The target was the bifunctional hydroxymethylpyrimidine kinase/phosphomethylpyrimidine kinase from Vibrio.

Target sequence: MPMADVIVSSKYVLEQFTGVKISDVESATQACQKALEMGPKLILVTNIELEEHFTMMLATPKSIYISQRPMLDFETPPAGVGELTAVVFTTCLVKRMSPVAALRHTNNAVYGVLELTYDNGSSELETIAGQYEFVEPTFDFPVKKLMALSMV

Starting antibody Fv, numbered sequentially along each chain: VH: EVQLVESGAEVKKPGSSVKVSCMASGGSVRRQAFSWVRQAPGQGLEWMGGILSRLGLLNYAQKFQGRVTITADASTSTVYMELSSLRSEDTAVYYCARVILLADGGRTEWVMKVWGQGTTVTVSS VL: QSALTQPASLSGSPGQSITISCSGSSSDGVNLDLASWYQQHPGKAPKLIIYDVDFRPSGVSDRLSGSKSGTTASLTISGLQAEDEADYYCSSPDSKNRVVFGGGTKLTVL

Predicted complex (target, then binder):
């Protein structure tokens, strides 16, 4: 997969790119489908908040997938989560992981760093102290397939 | 990759206690999750419990509640399982395992990815 | 008796496919949506071969696959080989997130 075919986007940026307001899984799916029509082969939406869960959505030409993690109740949320997510995901793809495996690993690794940041009471992401989470995450969150896109 | 080395075989008398150790090299016993599983001769696997120290997460199988204690010592990179009031049916191989916590909603499975070699504990009169 | 039921033994010939079942009951609170499978050769520690129902860890042969239907998880081994002769255990969490193992299945390759 050439990296030029891959978009890693926040919810907000994807809304601006597509003109689709994202408020749930269905509207996020619609935004991803519209973005795929514009040329990219792979879309990762990094930050769909659903009640108590932080949701990442992966859109491929064939299917839509999600992986969820618990939201952590930070007093002051750390900056750079979206950037970390993009770096981990693109690194997984460069290492030739499948897009679904990359989604799973990315959510797991980012959560591991966030949980350590939360546990330590840090105002900044604990990327050094949490470096083992990039290799072997503590928690594993299942990836769920939502729909097949090739029928549309 | 974490490697797990367990303590040597033990012979114990009924009514005593045993403390089996599991040294984890290449990882952190504070940050990683661990389980203990036993297997009596000719029998299946029995999960005894698990620990994730940095989150204070400690879960024991109901069968062993009150007799088992699982601890971790970060200074020696060692996880321990202590079983008290030993009986002959506690004769088994005791395995430690490094765990990944598979979490979906409110449900969690302690998935044992890396296993120690096992420690034989014999309880005989 | 375990809350997870497996056949005690199964056999197959080289090249065949075989399926090992692991059945739970909703009354026991066991959640097969998170089922795992372990392989154990004689005298060896168990080895994780499947978790999250159908997820295969790195280094596990693609001849091994997992599935679930209702309250039954299944492990399928295609193209049976002599090395597949082992004991197989399923596991899943109960309502208190404790690990429950099935009773195990001895697979013989004839």
């Amino acid at each position: 997969m050439p990296m030029a075919d891959v978009i890693v986007s926040s919810k907000y940026v994807l809304e601006q790119f597509t003109g689709v307001k994202i408020s749930d899984v269905e509207s996020a799916t619609q935004a991803c489908q519209k973005a795929l029509e514009m040329g990219p082969k792979l879309i990762l939406v990094t930050n769909i908040e659903l009640e108590e869960h932080f949701t990442m959505m992966l859109a491929t030409p064939k299917s839509i997938y999600i992986s969820q993690r618990p939201m952590l109740d930070f007093e002051t949320p750390p900056a750079g989560v979206g950037e970390l997510t993009a770096v981990v995901f693109t690194t997984c793809l460069v290492k030739r992981m499948s897009p679904v495996a990359a989604l799973r690993h990315t959510n797991n690794a980012v959560y591991g760093v966030l949980e350590l940041t939360y546990d330590n009471g840090s105002s900044e992401l604990e990327t050094i102290a949490g470096q083992y989470e990039f290799v072997e995450p503590t928690f594993d969150f299942p990836v769920k397939k939502l729909m097949a896109l090739s029928m549309v | 990759e974490v490697q797990l080395v367990e303590s040597g075989a033990e012979v114990k008398k009924p009514g005593s206690s045993v403390k089996v150790s599991c040294m984890a090299s290449g990882g952190s016993v504070r940050r990683q999750a661990f389980s203990w599983v036993r297997q009596a001769p000719g029998q299946g696997l029995e999960w005894m419990g698990g620990i994730l120290s940095r989150l204070g997460l400690l879960n024991y199988a109901q069968k062993f509640q009150g007799r088992v204690t699982i601890t971790a010592d970060a200074s020696t990179s060692t996880v321990y399982m202590e079983l008290s009031s030993l009986r002959s049916e506690d004769t088994a191989v005791y395995y430690c395992a490094r765990v990944i916590l598979l979490a979906d909603g409110g449900r969690t499975e302690w998935v044992m990815k890396v296993w120690g070699q096992g420690t034989t504990v014999t309880v005989s009169s | 008796q375990s809350a997870l039921t497996q056949p005690a033994s199964l056999s197959g010939s080289p090249g065949q496919s075989i399926t090992i079942s692991c059945s739970g009951s909703s009354s026991d609170g066991v959640n097969l949506d998170l089922a795992s499978w372990y392989q154990q050769h004689p005298g060896k520690a168990p080895k994780l071969i499947i978790y999250d129902v159908d997820f295969r860890p790195s280094g596990v042969s693609d001849r091994l696959s997992g599935s679930k239907s209702g309250t039954t998880a299944s492990l399928t081994i295609s193209g049976l080989q002599a090395e597949d002769e082992a004991d197989y255990y399923c596991s899943s969490p109960d309502s208190k997130n404790r690990v429950v193992f099935g009773g195990g299945t001895k697979l013989t390759v004839l």

Nothing here was measured: all structures and effects on binding are predictions.

The first mutant combined heavy L102H, A103K and D104Q in CDR-H3, and predicted binding was reduced. H102 added hydrogen bonds to target D140, and K103 kept its backbone bond to that residue. Neutral Q104, however, lost the salt bridge to target K144, which may have outweighed the gains.

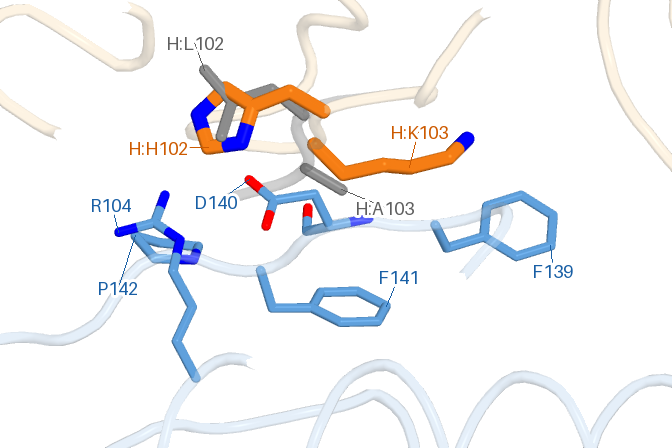
Heavy A103K and L102H near target F139 to P142, with old side chains gray, new ones orange and target residues blue. Each close-up shows one of several predicted models, with close polar atoms joined by dashes; only those that persist from model to model count as bonds in the text.

With heavy R54H in CDR-H2 and light V30I in CDR-L1, the Fv was predicted to bind worse. Position 54 traded its salt bridge with target E115 for a hydrogen bond, and heavy L55 lost touch with E115. Heavy R30 and R31 gained salt bridges, apparently without compensating. Light 30 stayed clear of the target.

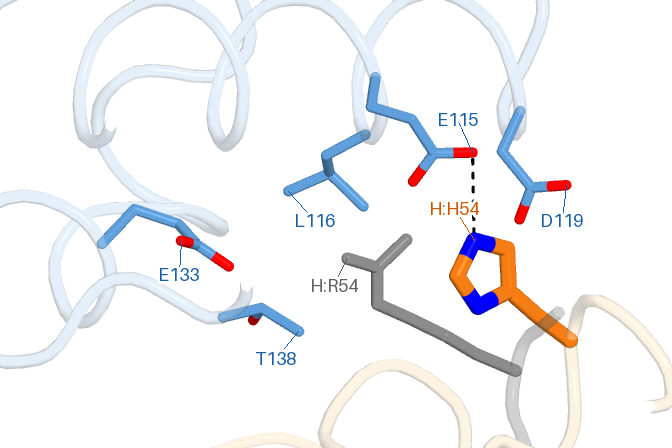
Heavy R54H with target E115, L116 and D119.

Heavy R30L in CDR-H1, together with L101I, L102G and A103P in CDR-H3, greatly reduced predicted binding. Position 30 made no steady contact, and I101 kept its backbone bonds to target T138 and D140. But G102 had no side chain to lay against target P142, and P103, lacking an amide hydrogen, lost the backbone bond to D140. The pose shifted, suggesting that this stretch held the Fv in register.

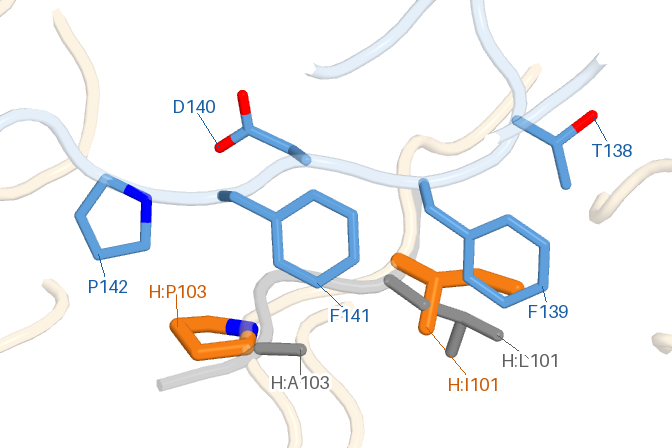
Heavy L101I and A103P beside target T138 to P142.

Heavy R31N in CDR-H1, with I100T, A103V and T108I in CDR-H3, improved predicted binding, and this mutant became the template. N31 still met target Y132, T100 met D140, and V103 kept the D140 backbone bond and the F141 contact; I108 lay off the interface. Elsewhere, heavy R54 reached target L116, and light Y51 and F55 settled against D140 and A101. The fit may have been snugger, but no single swap could be credited.

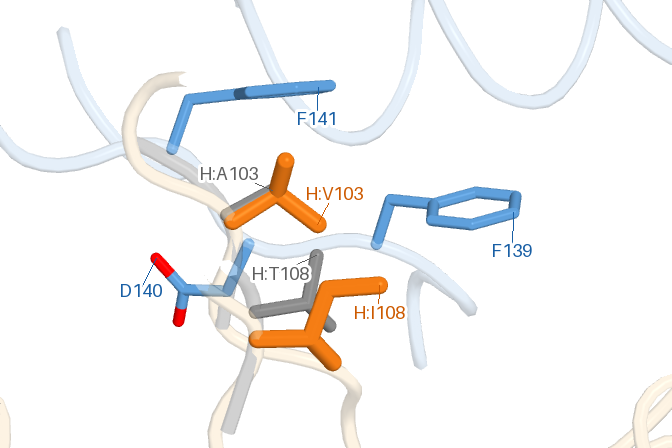
Heavy A103V and T108I, with target F139, D140 and F141.

Next came heavy L52V and L55Y in CDR-H2 with L101Y and L102F in CDR-H3, a mutant predicted to bind far worse. It could not be placed reliably on the target. Three of the leucines had lain against target E115, F139, D140 and P142, and aromatic rings may have been too bulky there.

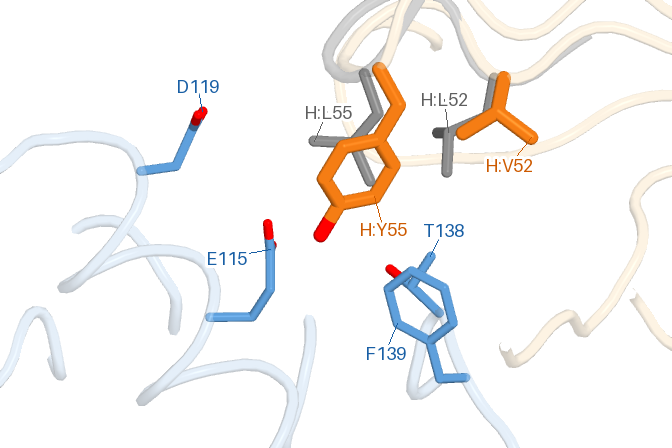
Heavy L55Y and L52V, overlaid on the template's pose, near target E115, T138 and F139.

Predicted binding was sharply reduced by heavy R98H, V103M and K113R in CDR-H3 plus light D52I in CDR-L2. H98 gave up the salt bridge to target E136, although R113 formed one instead, and M103 kept its backbone bond. Light I52 could not pair with target R104, a likely cost since nothing replaced that bridge.

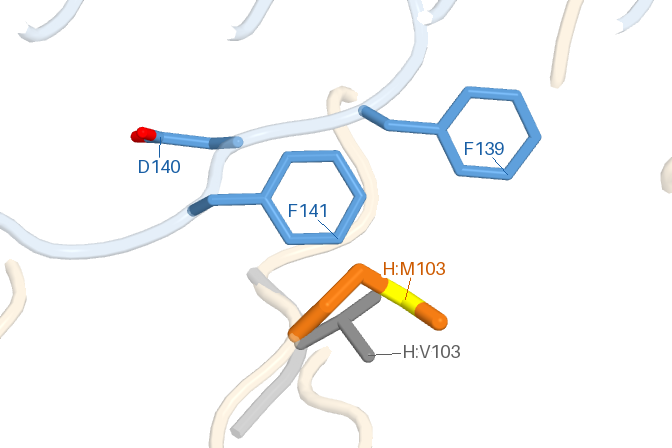
Heavy V103M beside target F139, D140 and F141.

Heavy N31R in CDR-H1 and G56S in CDR-H2 left predicted binding essentially unchanged, and the template stayed. Where the asparagine had rested on target Y132, the arginine only grazed A129 and T138 and found no acidic partner. Position 56 made no steady contact either way.

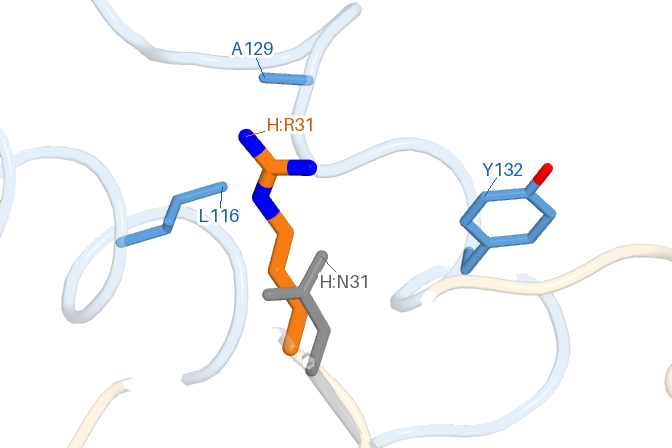
Heavy N31R with target L116, A129 and Y132.

When heavy N31R came with R54H and L55R in CDR-H2, predicted binding was improved, giving a new template. R31 now formed the salt bridges to target E115 and D119 previously made by R54, while H54 hydrogen-bonded to E115. R55 kept the leucine's contact with target F139 and added a salt bridge to E115 and a hydrogen bond to Y111. Neither N31R nor R54H had helped in earlier company, so the gain probably came from L55R or from the combination, with the shorter histidine making room for the arginines.

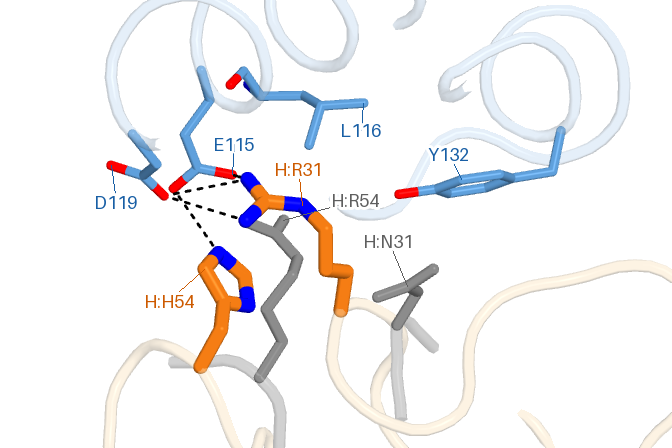
Heavy N31R and R54H with target E115, L116, D119 and Y132.

A mutant carrying heavy S28K in CDR-H1 and light D52E was predicted to bind much worse. K28 lost the serine's contact with target Y132, as did heavy Q32, and heavy R55 and T100 lost hydrogen bonds to target Y111 and the P137 backbone. Light E52 still bridged to target R104, so preserving that charge pair was not enough.

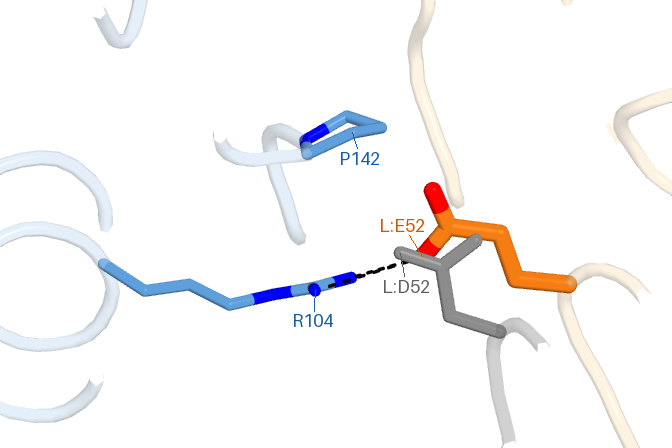
Light D52E with target R104 and P142.

Heavy G27N in CDR-H1 with light D52Y reduced predicted binding. Position 27 lost its faint contact with target Y132, and the tyrosine lay against P142 instead of pairing with R104. Heavy R31 also lost its bridge to target E115, so the cost may have spread across both chains.

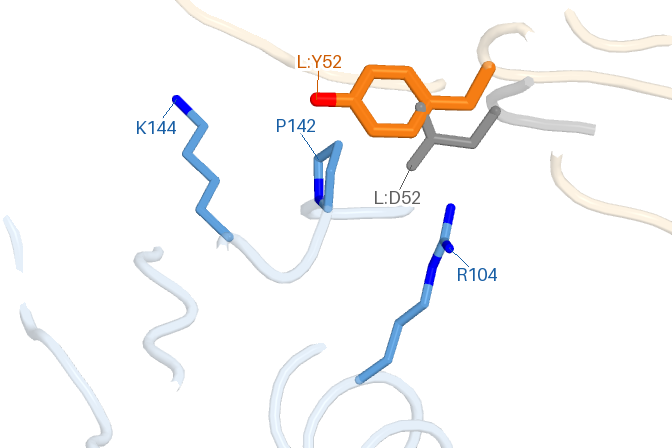
Light D52Y among target R104, P142 and K144.

For heavy R31F and L101F with light D52S, predicted binding was greatly reduced. F31 still touched target L116 but could not form salt bridges with E115 and D119, and light S52 lost the one to R104. F101 retained its backbone bonds, making the missing charges the likelier cause.

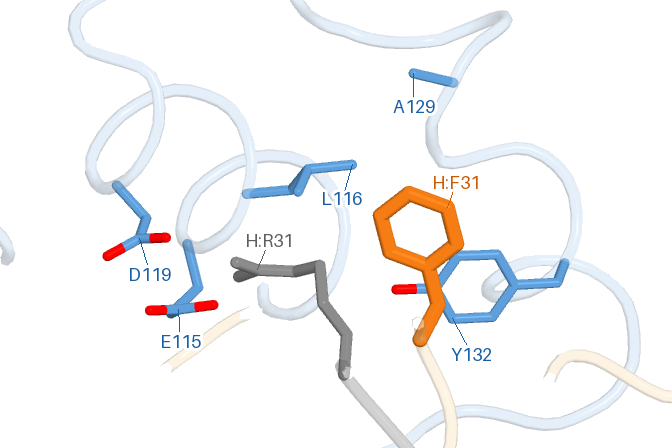
Heavy R31F with target E115, L116, D119 and Y132.

Heavy L102I and V103A, both in CDR-H3, gave a mutant predicted to bind far worse. Both positions kept their contacts along target D140 to P142, so local interactions did not explain it. Farther off, heavy S28 and Q32 left target Y132 and R31 lost its E115 bridge. Small changes in CDR-H3 shape may have altered how CDR-H1 sat.

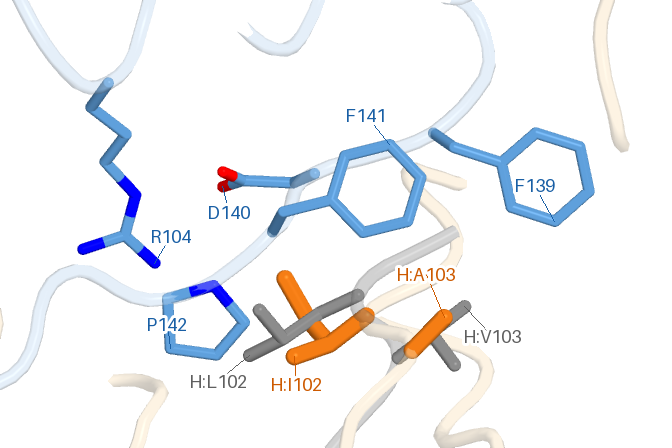
Heavy V103A and L102I beside target F139 to P142.

Restoring two starting residues with heavy H54R and T100I reduced predicted binding. R54 regained salt bridges to target E115 and D119 while heavy R31 lost them, as though the arginines competed. I100, without a hydroxyl, lost the hydrogen bond to the target P137 backbone, along with the F139 contact.

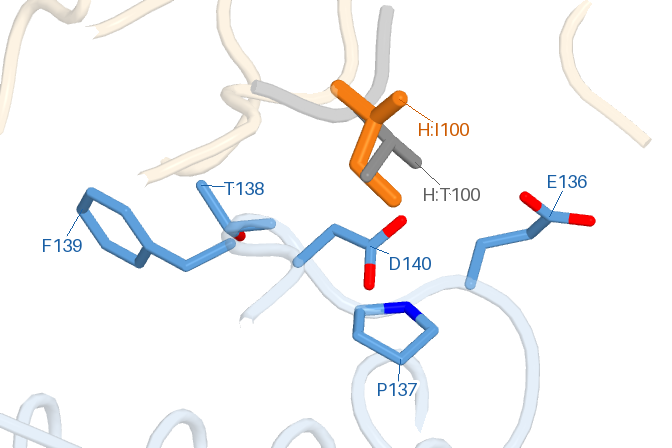
Heavy T100I along target E136 to D140.

The mutant with heavy R30Y in CDR-H1 and V99T in CDR-H3 was predicted to bind better and became the template. Position 30 had no steady contact before or after, and position 99 only brushed target T138 in both. The contacts did not account for the gain; an effect on loop conformation was one possibility.

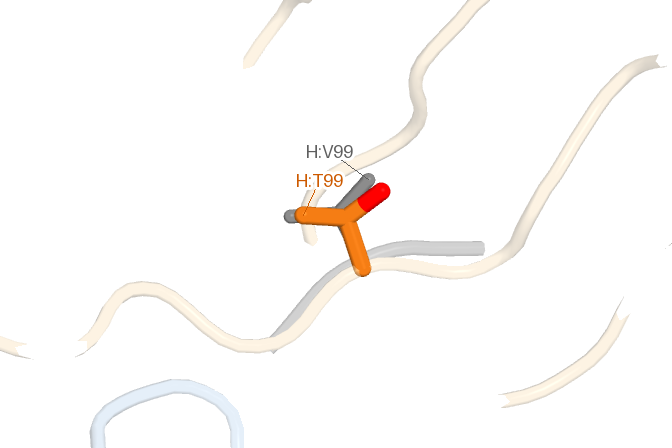
Heavy V99T, with no target residue near enough to be drawn.

Heavy T100R, L101R and L102P in CDR-H3, joined by light Y51K in the framework, left predicted binding greatly reduced. No dependable pose emerged. The original residues had all contacted target D140, and three new positive charges and a proline probably disrupted the close fit along that loop, despite its acidic side chain.

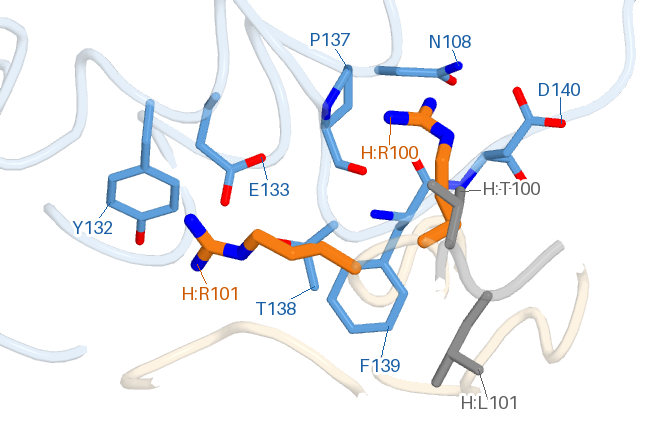
Heavy T100R and L101R, overlaid on the template's pose, near target P137 to D140.

With heavy L102D and light Y51I and D52S, the Fv was predicted to bind far worse. D102 formed a salt bridge with target R104 but brought a like charge close to D140 and lost the leucine's nonpolar contacts. Light I51 could not hydrogen-bond to D140, and light S52 offered R104 a hydrogen bond in place of a salt bridge.

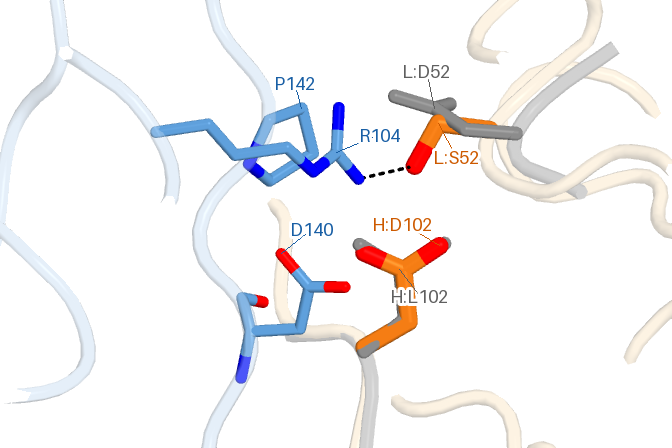
Heavy L102D and light D52S with target R104, D140 and P142.

The best design overall was the template established by heavy R30Y and V99T, which also carried heavy R54H, L55R, I100T, A103V and T108I. It had a confidently modelled interface and was predicted to bind far better than the starting Fv.

Final sequence: VH: EVQLVESGAEVKKPGSSVKVSCMASGGSVYRQAFSWVRQAPGQGLEWMGGILSHRGLLNYAQKFQGRVTITADASTSTVYMELSSLRSEDTAVYYCARTTLLVDGGRIEWVMKVWGQGTTVTVSS VL: QSALTQPASLSGSPGQSITISCSGSSSDGVNLDLASWYQQHPGKAPKLIIYDVDFRPSGVSDRLSGSKSGTTASLTISGLQAEDEADYYCSSPDSKNRVVFGGGTKLTVL

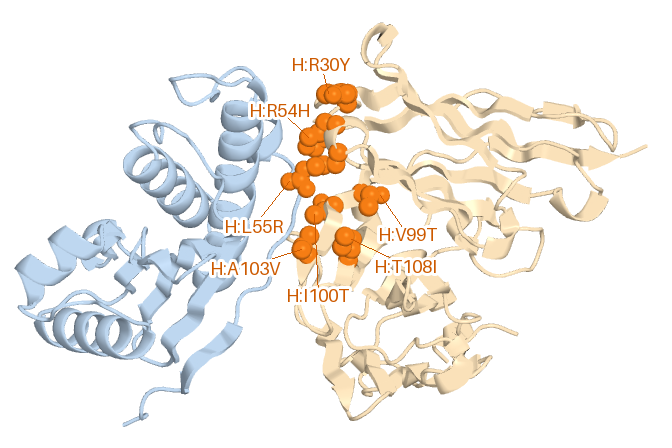
The final complex, with the target pale blue, the Fv pale orange and side chains that differ from the start as orange spheres.

The predictions favored a CDR-H3 running along the target loop from P137 to P142, with backbone hydrogen bonds from heavy 101 and 103 to T138 and D140. They preferred a small hydroxyl-bearing threonine at heavy 100, leucines at 101 and 102, valine at 103, and an aspartate at 104 facing target K144. At the acidic helical patch of target E115 and D119, they favored arginines at heavy 31 and 55 with histidine at 54, while a small serine at heavy 28 rested on target Y132. On the light chain, they favored Y51 hydrogen-bonding to target D140 and D52 pairing with R104.

The predictions argued against proline, glycine or added charge within heavy 100 to 103, and against a rival arginine at heavy 54 once R31 was engaged. Every mutant that replaced heavy L102 or light D52, even conservatively, was predicted to bind worse. Because swaps always came in groups, these preferences remained inferences about combinations.